# A minibinder against a Rhodothermus flavin reductase domain protein

The target is an FMN-binding protein of the flavin reductase family from Rhodothermus. Its site combines a patch of strands, an exposed loop and several arginines. All structures here are modeled, so every effect on binding is a prediction and none is a measurement.

Target sequence: MSHVTAPALGEALRQVMRRVPSPVTVVTAAARGEMRGITIGSFTSVSLNPPLISFNVAQQARMHPLLLEARHFAVHILGTEQVALGRRFAEPGLSGAEQFEGLAYRLHPEGTPVLEGVLAVLHCRPYRTLEAGDHTIFVGEVIEIETLTDGPPLLYYNRAYRAVGEELASGKLLNSAAPNSAKS

Starting binder, 94 residues: LDLSKISDADLEFVEVLLNFFREIAEVLAANGSLSEAEKERIASQFADAGEFFTFEEVLESLERNYQRRSARNPDFKKLVEQAFAAAGVPLSFS

Computed backbone of the complex, before any changes:
């Protein structure tokens, strides 16, 4: 007879989480003469004063030990034209150097590769880490922001990269009618 | 086999490739087949950001990279073949 175990609940959680849309970001860092990036969907705002963000990295990811040693990391907010960047930094088996072959990037003074053409870059210094099961929560203090391009953000939802859909409600509709009134 | 002709990037890739197919072999030995849930679990372990690649996409990516590295360096191909043989792990992209 099969029993429901903690691994079974983790698999069920993975399936439920596919219904939760996420942003698509790329976090880059450098340490020990190596640079690397990772595509991240767990990015969120944590605090405005001080300005903090967080994201989660699997402890088995090759990026994980690099982030623990980095003195700076960059969070890149991807736009809808940048599915290829999202895929590149999630691709298995690339070395850090190979991840950046053929890409336009510049180097931060700490050695962090900074990708070009994204919506925005959040430059962070490490603030805190928290081990949380099979992941580590990385909290970064935002020390500089680059706003680079305009455009809609890239989303990930139900195992696919997605654009933002049509607006369902606007301030104009709310301004023109009471919130709960039906139009006749 | 002359390991001085194998880059660190190629060695890193061999490790990823071997561990991926070892995990598949272990599941097949235990269960006789791969369920969709097992495919998803395995993919999440071996992509750097596993939620962004399906099992089929991981397999396709690994195959493409294996063929590219093998074409440019015959010593890489020999290394992979020897490592898989030594581990008793089949290498199959189908």

A loop between binder helices 2 and 3 places Phe52 against the target's strands. Helices 1 and 3 flank the target loop around Pro92, while helix 2 faces the target's Arg18 and Arg159. Each step mutates the template, the best design so far, and is compared with it.

## Around the target's Arg87 and Pro92

Against the target, the Glu57→Tyr form is predicted to perform worse than the template. Binder Glu57, on helix 3, forms a salt bridge with target Arg87. Tyrosine still lies against that arginine but cannot balance its charge, a likely cause of the decline. Binder Asp48 also loses its backbone hydrogen bond to target Ala90.

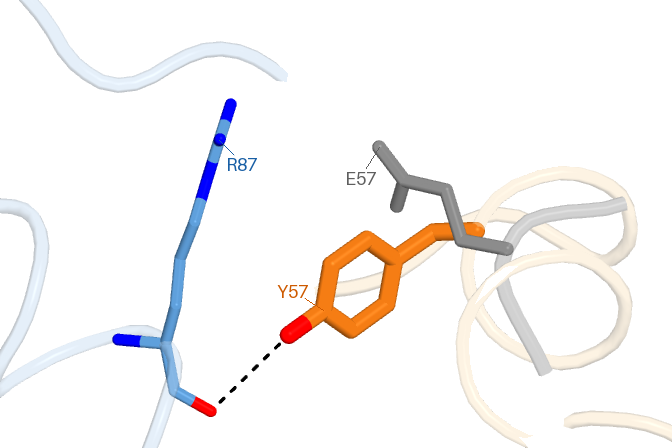
Glu57→Tyr beside target Arg87, with the old side chain in gray, the new one in orange and the target in blue. Throughout, dashed lines are the polar contacts of just the one model drawn; the text follows the consensus of the predictions, so the two can differ.

Grafting Phe53→Tyr onto the template improves its modeled grip. This binder loop ring still rests on target Arg87, Ala90, Glu91 and Pro92, and now hydrogen-bonds to the Arg87 backbone. The hydroxyl apparently adds a polar anchor while preserving the ring's fit. Tyr53 joins the template.

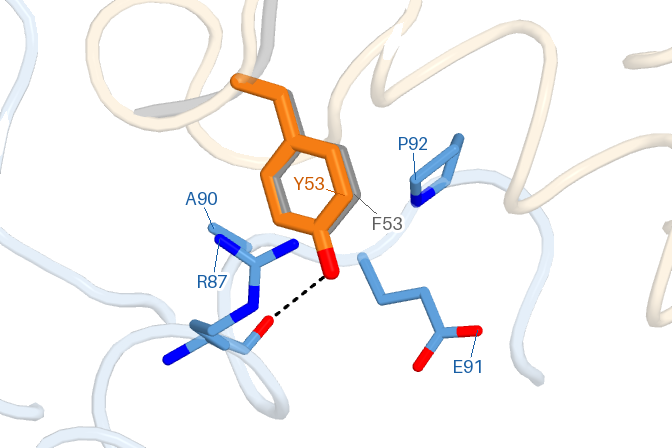
Phe53→Tyr with target Arg87, Ala90, Glu91 and Pro92.

Predicted binding verdict for Ala9→Ile + Phe46→Asp + Arg64→His: much worse. Binder Ile9 extends its reach to target Ser95, Asp46 puts a charge against the nonpolar target Pro92, and His64 gives up the salt bridge to target Glu91. Either of the latter changes could be costly, but this step cannot separate them.

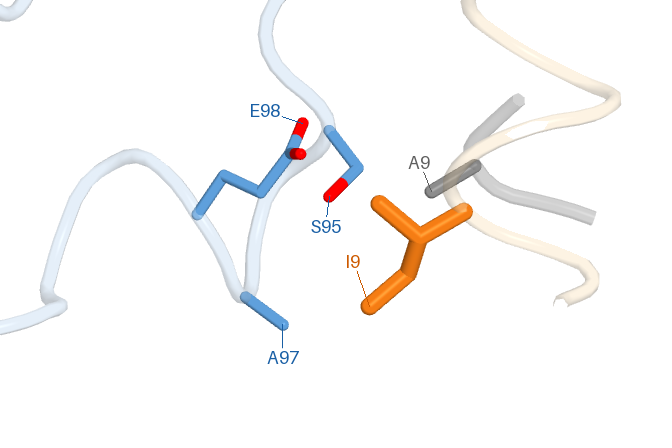
Ala9→Ile with target Ser95, Ala97 and Glu98.

## Helices 2 and 3 and the connecting loop

If Glu40→Asp + Asn65→Gln is introduced, binding is expected to improve. The shorter acid on binder helix 2 keeps its salt bridges to target Arg18 and Arg159 and now touches Arg14, although it also nears the like-charged Glu11. On helix 3, Gln65 hydrogen-bonds to the target's Pro92 backbone, whereas asparagine bonded to Glu91. Both mutations enter the template, their separate contributions unknown.

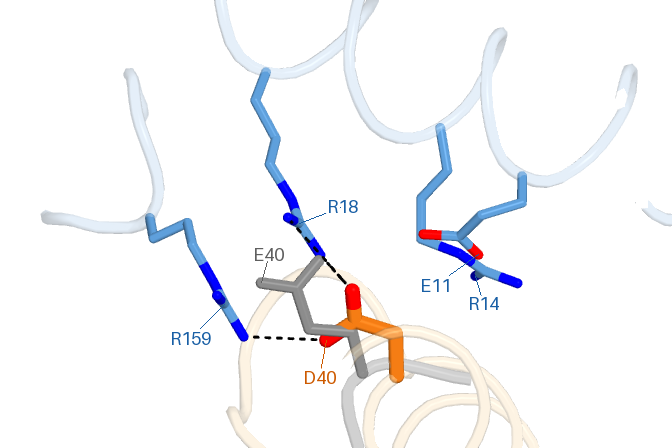
Glu40→Asp with target Glu11, Arg14, Arg18 and Arg159.

The Gln65→Phe + Arg72→Tyr change badly hurts predicted binding. Binder Phe65 leans on target Glu91 and Leu94 but has no polar group to offer the Pro92 backbone. Binder Arg72 only grazes target Glu98, and Tyr72 finds no lasting partner. The lost hydrogen bond is a plausible, though unisolated, cause.

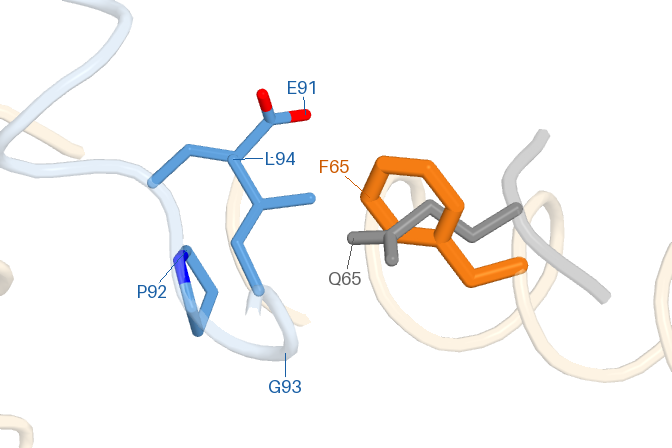
Gln65→Phe with target Glu91, Pro92, Gly93 and Leu94.

Against the target, the Asp40→Ala + Asp48→Phe + Phe52→Ile form performs far worse in the model. Binder Ala40 cannot form salt bridges, and the pose shifts. Binder Phe48 takes over part of the former seat of Phe52, on target Thr39, Ile40, Gly41 and Tyr156, leaving Ile52 with only Tyr156. So much moves that no single mutation can be blamed.

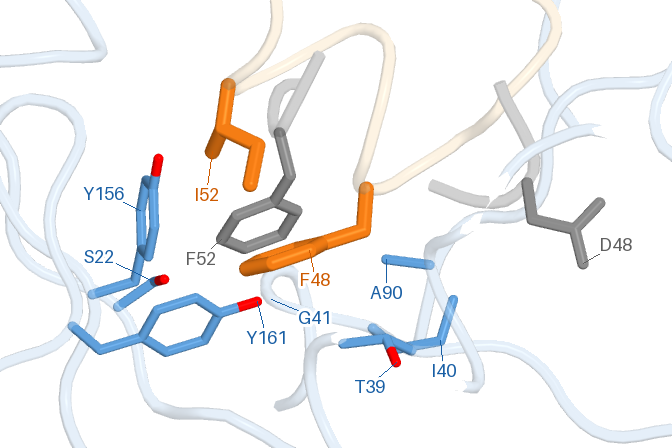
Asp48→Phe + Phe52→Ile, with the old binder overlaid on the new pose, near target Thr39, Ile40, Gly41, Ala90, Tyr156 and Tyr161.

## The flanks of the target's Ala90–Gly93 loop

Grafting Val16→Ser onto the template loosens its predicted grip. Valine on binder helix 1 covers target Gly93, while serine hydrogen-bonds to target Arg62 instead. The new bond seems a poor exchange for a snug nonpolar contact, and the binder's backbone bond to Ala90 also disappears.

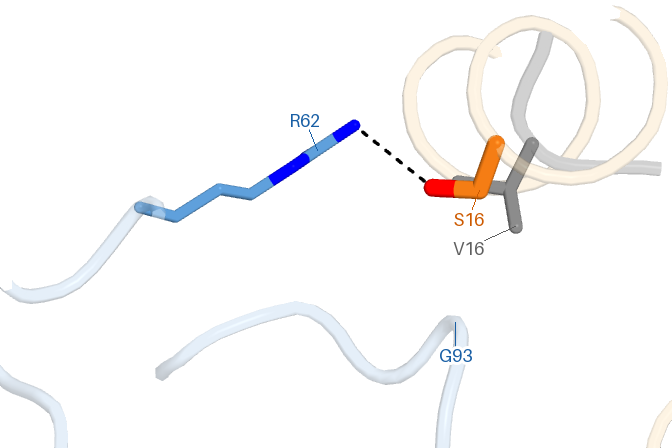
Val16→Ser with target Arg62 and Gly93.

Computed binding verdict for Ser61→Ile: worsened. Binder Ser61 hydrogen-bonds to target Glu91 while touching Pro92. Isoleucine contacts both but cannot donate that bond, and binder Asp48 loses hold of target Arg36 and Ala90. A small polar residue probably suits this spot better.

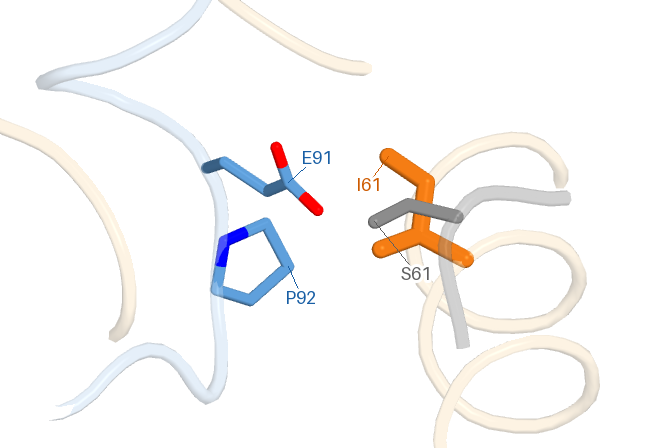
Ser61→Ile with target Glu91 and Pro92.

If Asp48→Ala is introduced, predicted binding stays about the same. This binder loop residue loses its salt bridge to target Arg36 and its hydrogen bond to Gln99, yet keeps its backbone bond and packing with Ala90. The carboxylate therefore looks dispensable. The template retains Asp48.

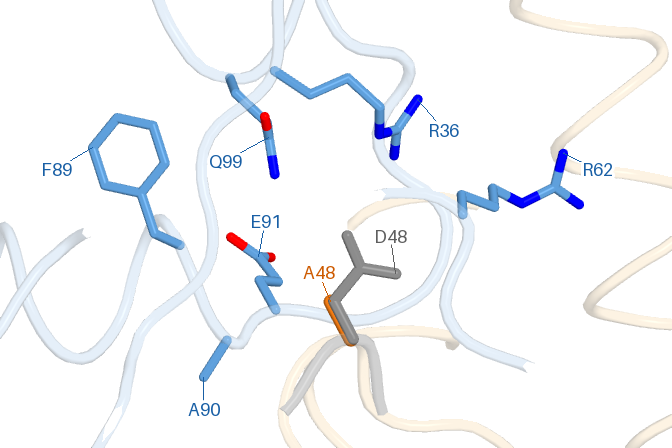
Asp48→Ala with target Arg36, Arg62, Phe89, Ala90, Glu91 and Gln99.

## Helix 2 near the target's Glu11 and Arg14

The Val16→Ala + Ser44→Pro + Arg64→Tyr change hurts modeled binding. Binder Ala16 scarcely reaches target Gly93, and Tyr64 forfeits the salt bridge to target Glu91. Binder Pro44 remains as peripheral as serine, though proline can strain a helix. Any of these may contribute.

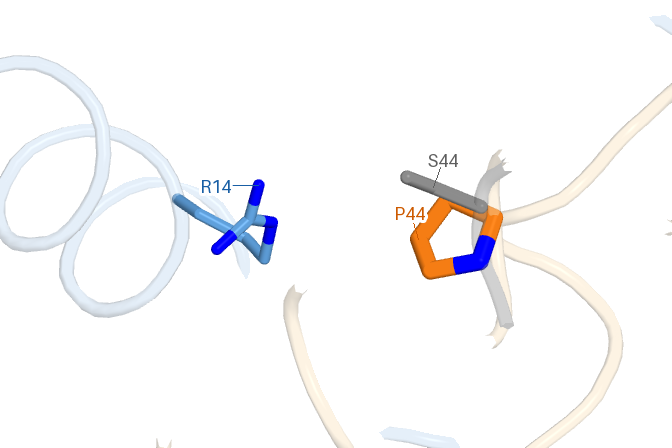
Ser44→Pro beside target Arg14.

Against the target, the Ser44→Asp form is predicted to perform on a par with the template. Binder Asp44 gains a salt bridge to target Arg14, which serine only brushes. Water may compete for such a pair at the rim, leaving little net benefit. Ser44 stays.

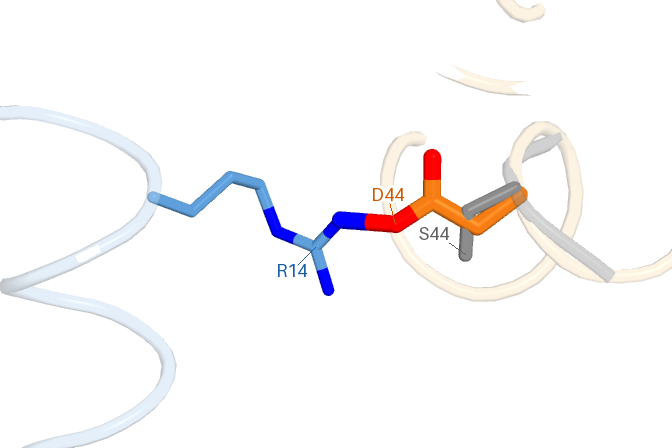
Ser44→Asp beside target Arg14.

Grafting Ala37→Gly onto the template leaves its computed grip essentially unchanged. Removing this binder methyl group nearly erases a contact with target Glu11, which suggests that the contact contributes little. Ala37 stays.

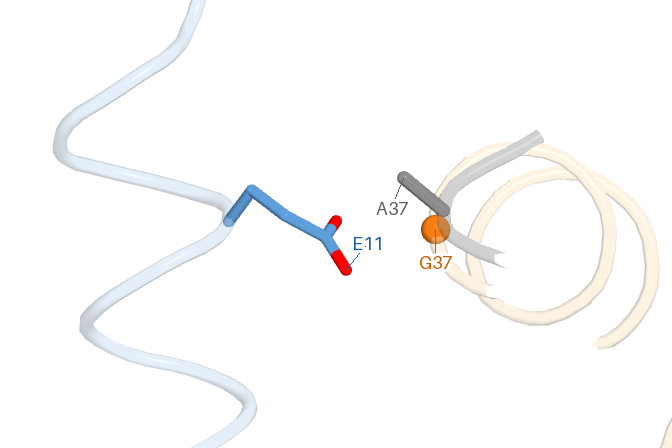
Ala37→Gly beside target Glu11.

## Helix 3 and the binder loop

Modeled binding verdict for Val58→Leu + Gln65→Ile: far worse. Binder Leu58 reaches target Pro92 more fully than valine, but Ile65 exchanges the hydrogen bond to the Pro92 backbone for contact with Gly93. The binder's backbone bond to Ala90 goes too. As with Phe65, a missing amide may be responsible, though a second mutation again clouds the inference.

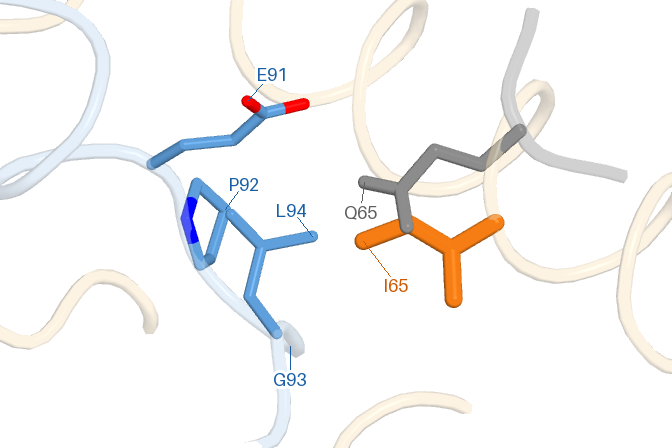
Gln65→Ile with target Glu91, Pro92, Gly93 and Leu94.

If Ala49→Tyr + Ser61→Trp is introduced, binding is expected to weaken sharply. Binder Ala49 nestles against target Thr39 and Ala90, whereas tyrosine makes no stable contact. Binder Trp61, like Ile61, lies on target Glu91 and Pro92 without serine's hydrogen bond. Binder Asp48 comes away from Ala90, consistent with added bulk displacing the loop.

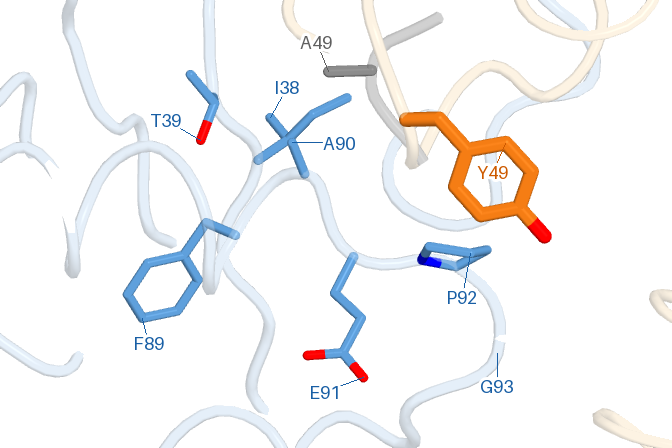
Ala49→Tyr near target Ile38, Thr39 and the Phe89–Gly93 stretch.

The Ala47→Ser + Asp48→Ala + Glu51→Gly change helps predicted binding. Binder Ser47 adds a hydrogen bond to the target's Ala90 backbone, Ala48 keeps its own, and Gln65 gains one to target Glu91. Binder Gly51 loses the backbone bond to target Tyr156 but may let the loop turn more easily. Since Ala48 alone is neutral, the gain probably involves Ser47, Gly51 or the combination. All three enter the template.

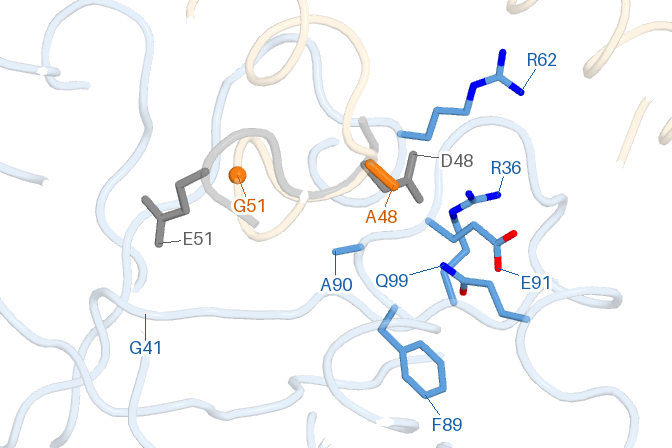
Asp48→Ala + Glu51→Gly with target Arg36, Gly41, Arg62, Phe89, Ala90, Glu91 and Gln99.

Against the target, the Val16→Tyr + Phe52→Tyr form is predicted to perform worse than the template. Binder Tyr16 spreads over target Pro92 and Gly93. Binder Tyr52 hydrogen-bonds to the target's Gly41 backbone but stops touching Val24 and Ile40, and the Ser47–Ala90 and Gln65–Glu91 bonds vanish. The pocket may accommodate a hydroxyl poorly, but Tyr16 could equally be the cause.

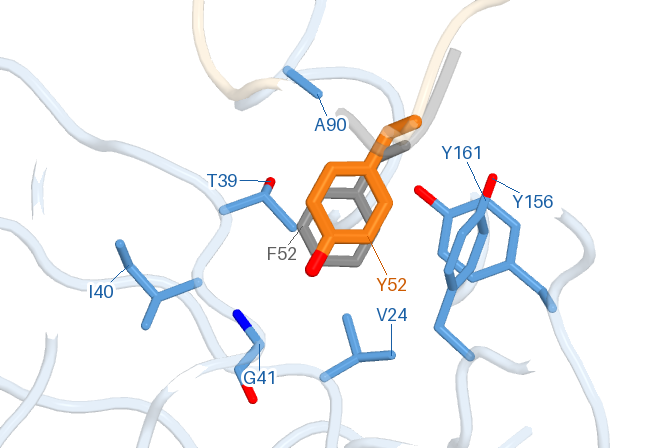
Phe52→Tyr with target Val24, Thr39, Ile40, Gly41, Ala90, Tyr156 and Tyr161.

Grafting Ala49→Phe onto the template loosens its modeled grip. The ring abandons target Thr39 and Ala90 for target Ala58, and binder Ser47 and Ala48 both lose their hydrogen bonds to Ala90. Together with Tyr49, this suggests a space too tight for an aromatic side chain.

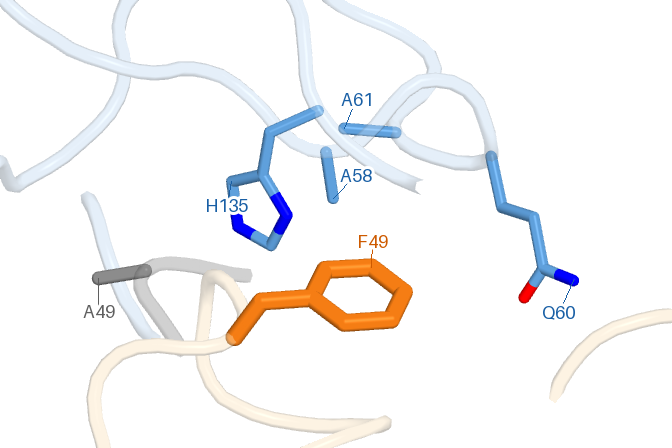
Ala49→Phe, with the old binder overlaid on the new pose, near target Ala58, Gln60, Ala61 and His135.

## What the target wants

The best design carries Glu40→Asp + Ala47→Ser + Asp48→Ala + Glu51→Gly + Phe53→Tyr + Asn65→Gln. It is predicted to bind far better than the starting binder, with a confidently modeled interface.

Final binder: LDLSKISDADLEFVEVLLNFFREIAEVLAANGSLSEAEKDRIASQFSAAGGFYTFEEVLESLERQYQRRSARNPDFKKLVEQAFAAAGVPLSFS

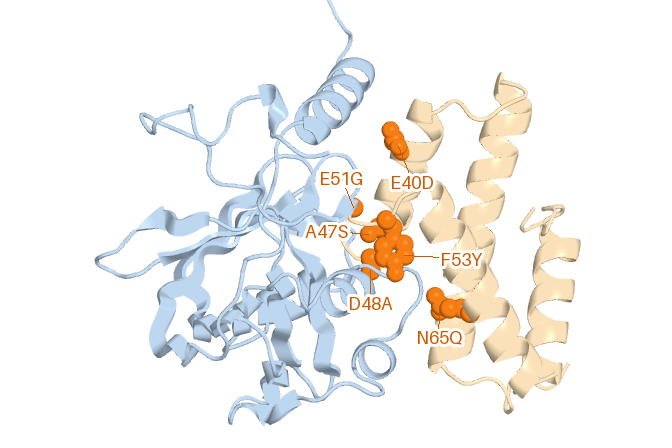
The final complex, with the target in pale blue, the binder in pale orange and side chains that differ from the start as orange spheres.

The predictions favor a binder loop that sets Phe52 in the pocket lined by target Val24, Thr39, Ile40, Tyr156 and Tyr161, with Tyr53 bonded to the target's Arg87 backbone. Compact residues at binder positions 47–49 hold target Ala90. The Ala90 backbone bond from position 48 is missing in most weaker variants, while the acidic side chain there is optional.

Around this core, the models favor binder Asp40 facing target Arg18 and Arg159, Glu57 facing Arg87, and Val16 covering Gly93. Binder Ser61, Arg64 and Gln65 supply polar partners for target Glu91 and the Pro92 backbone, although the evidence for positions 40, 64 and 65 comes only from combined mutations. Binder positions 37 and 44 appear to matter little. The predictions argue against aromatic bulk at binder position 49, and against trading the salt bridges and hydrogen bonds of helix 3 for hydrophobic contact.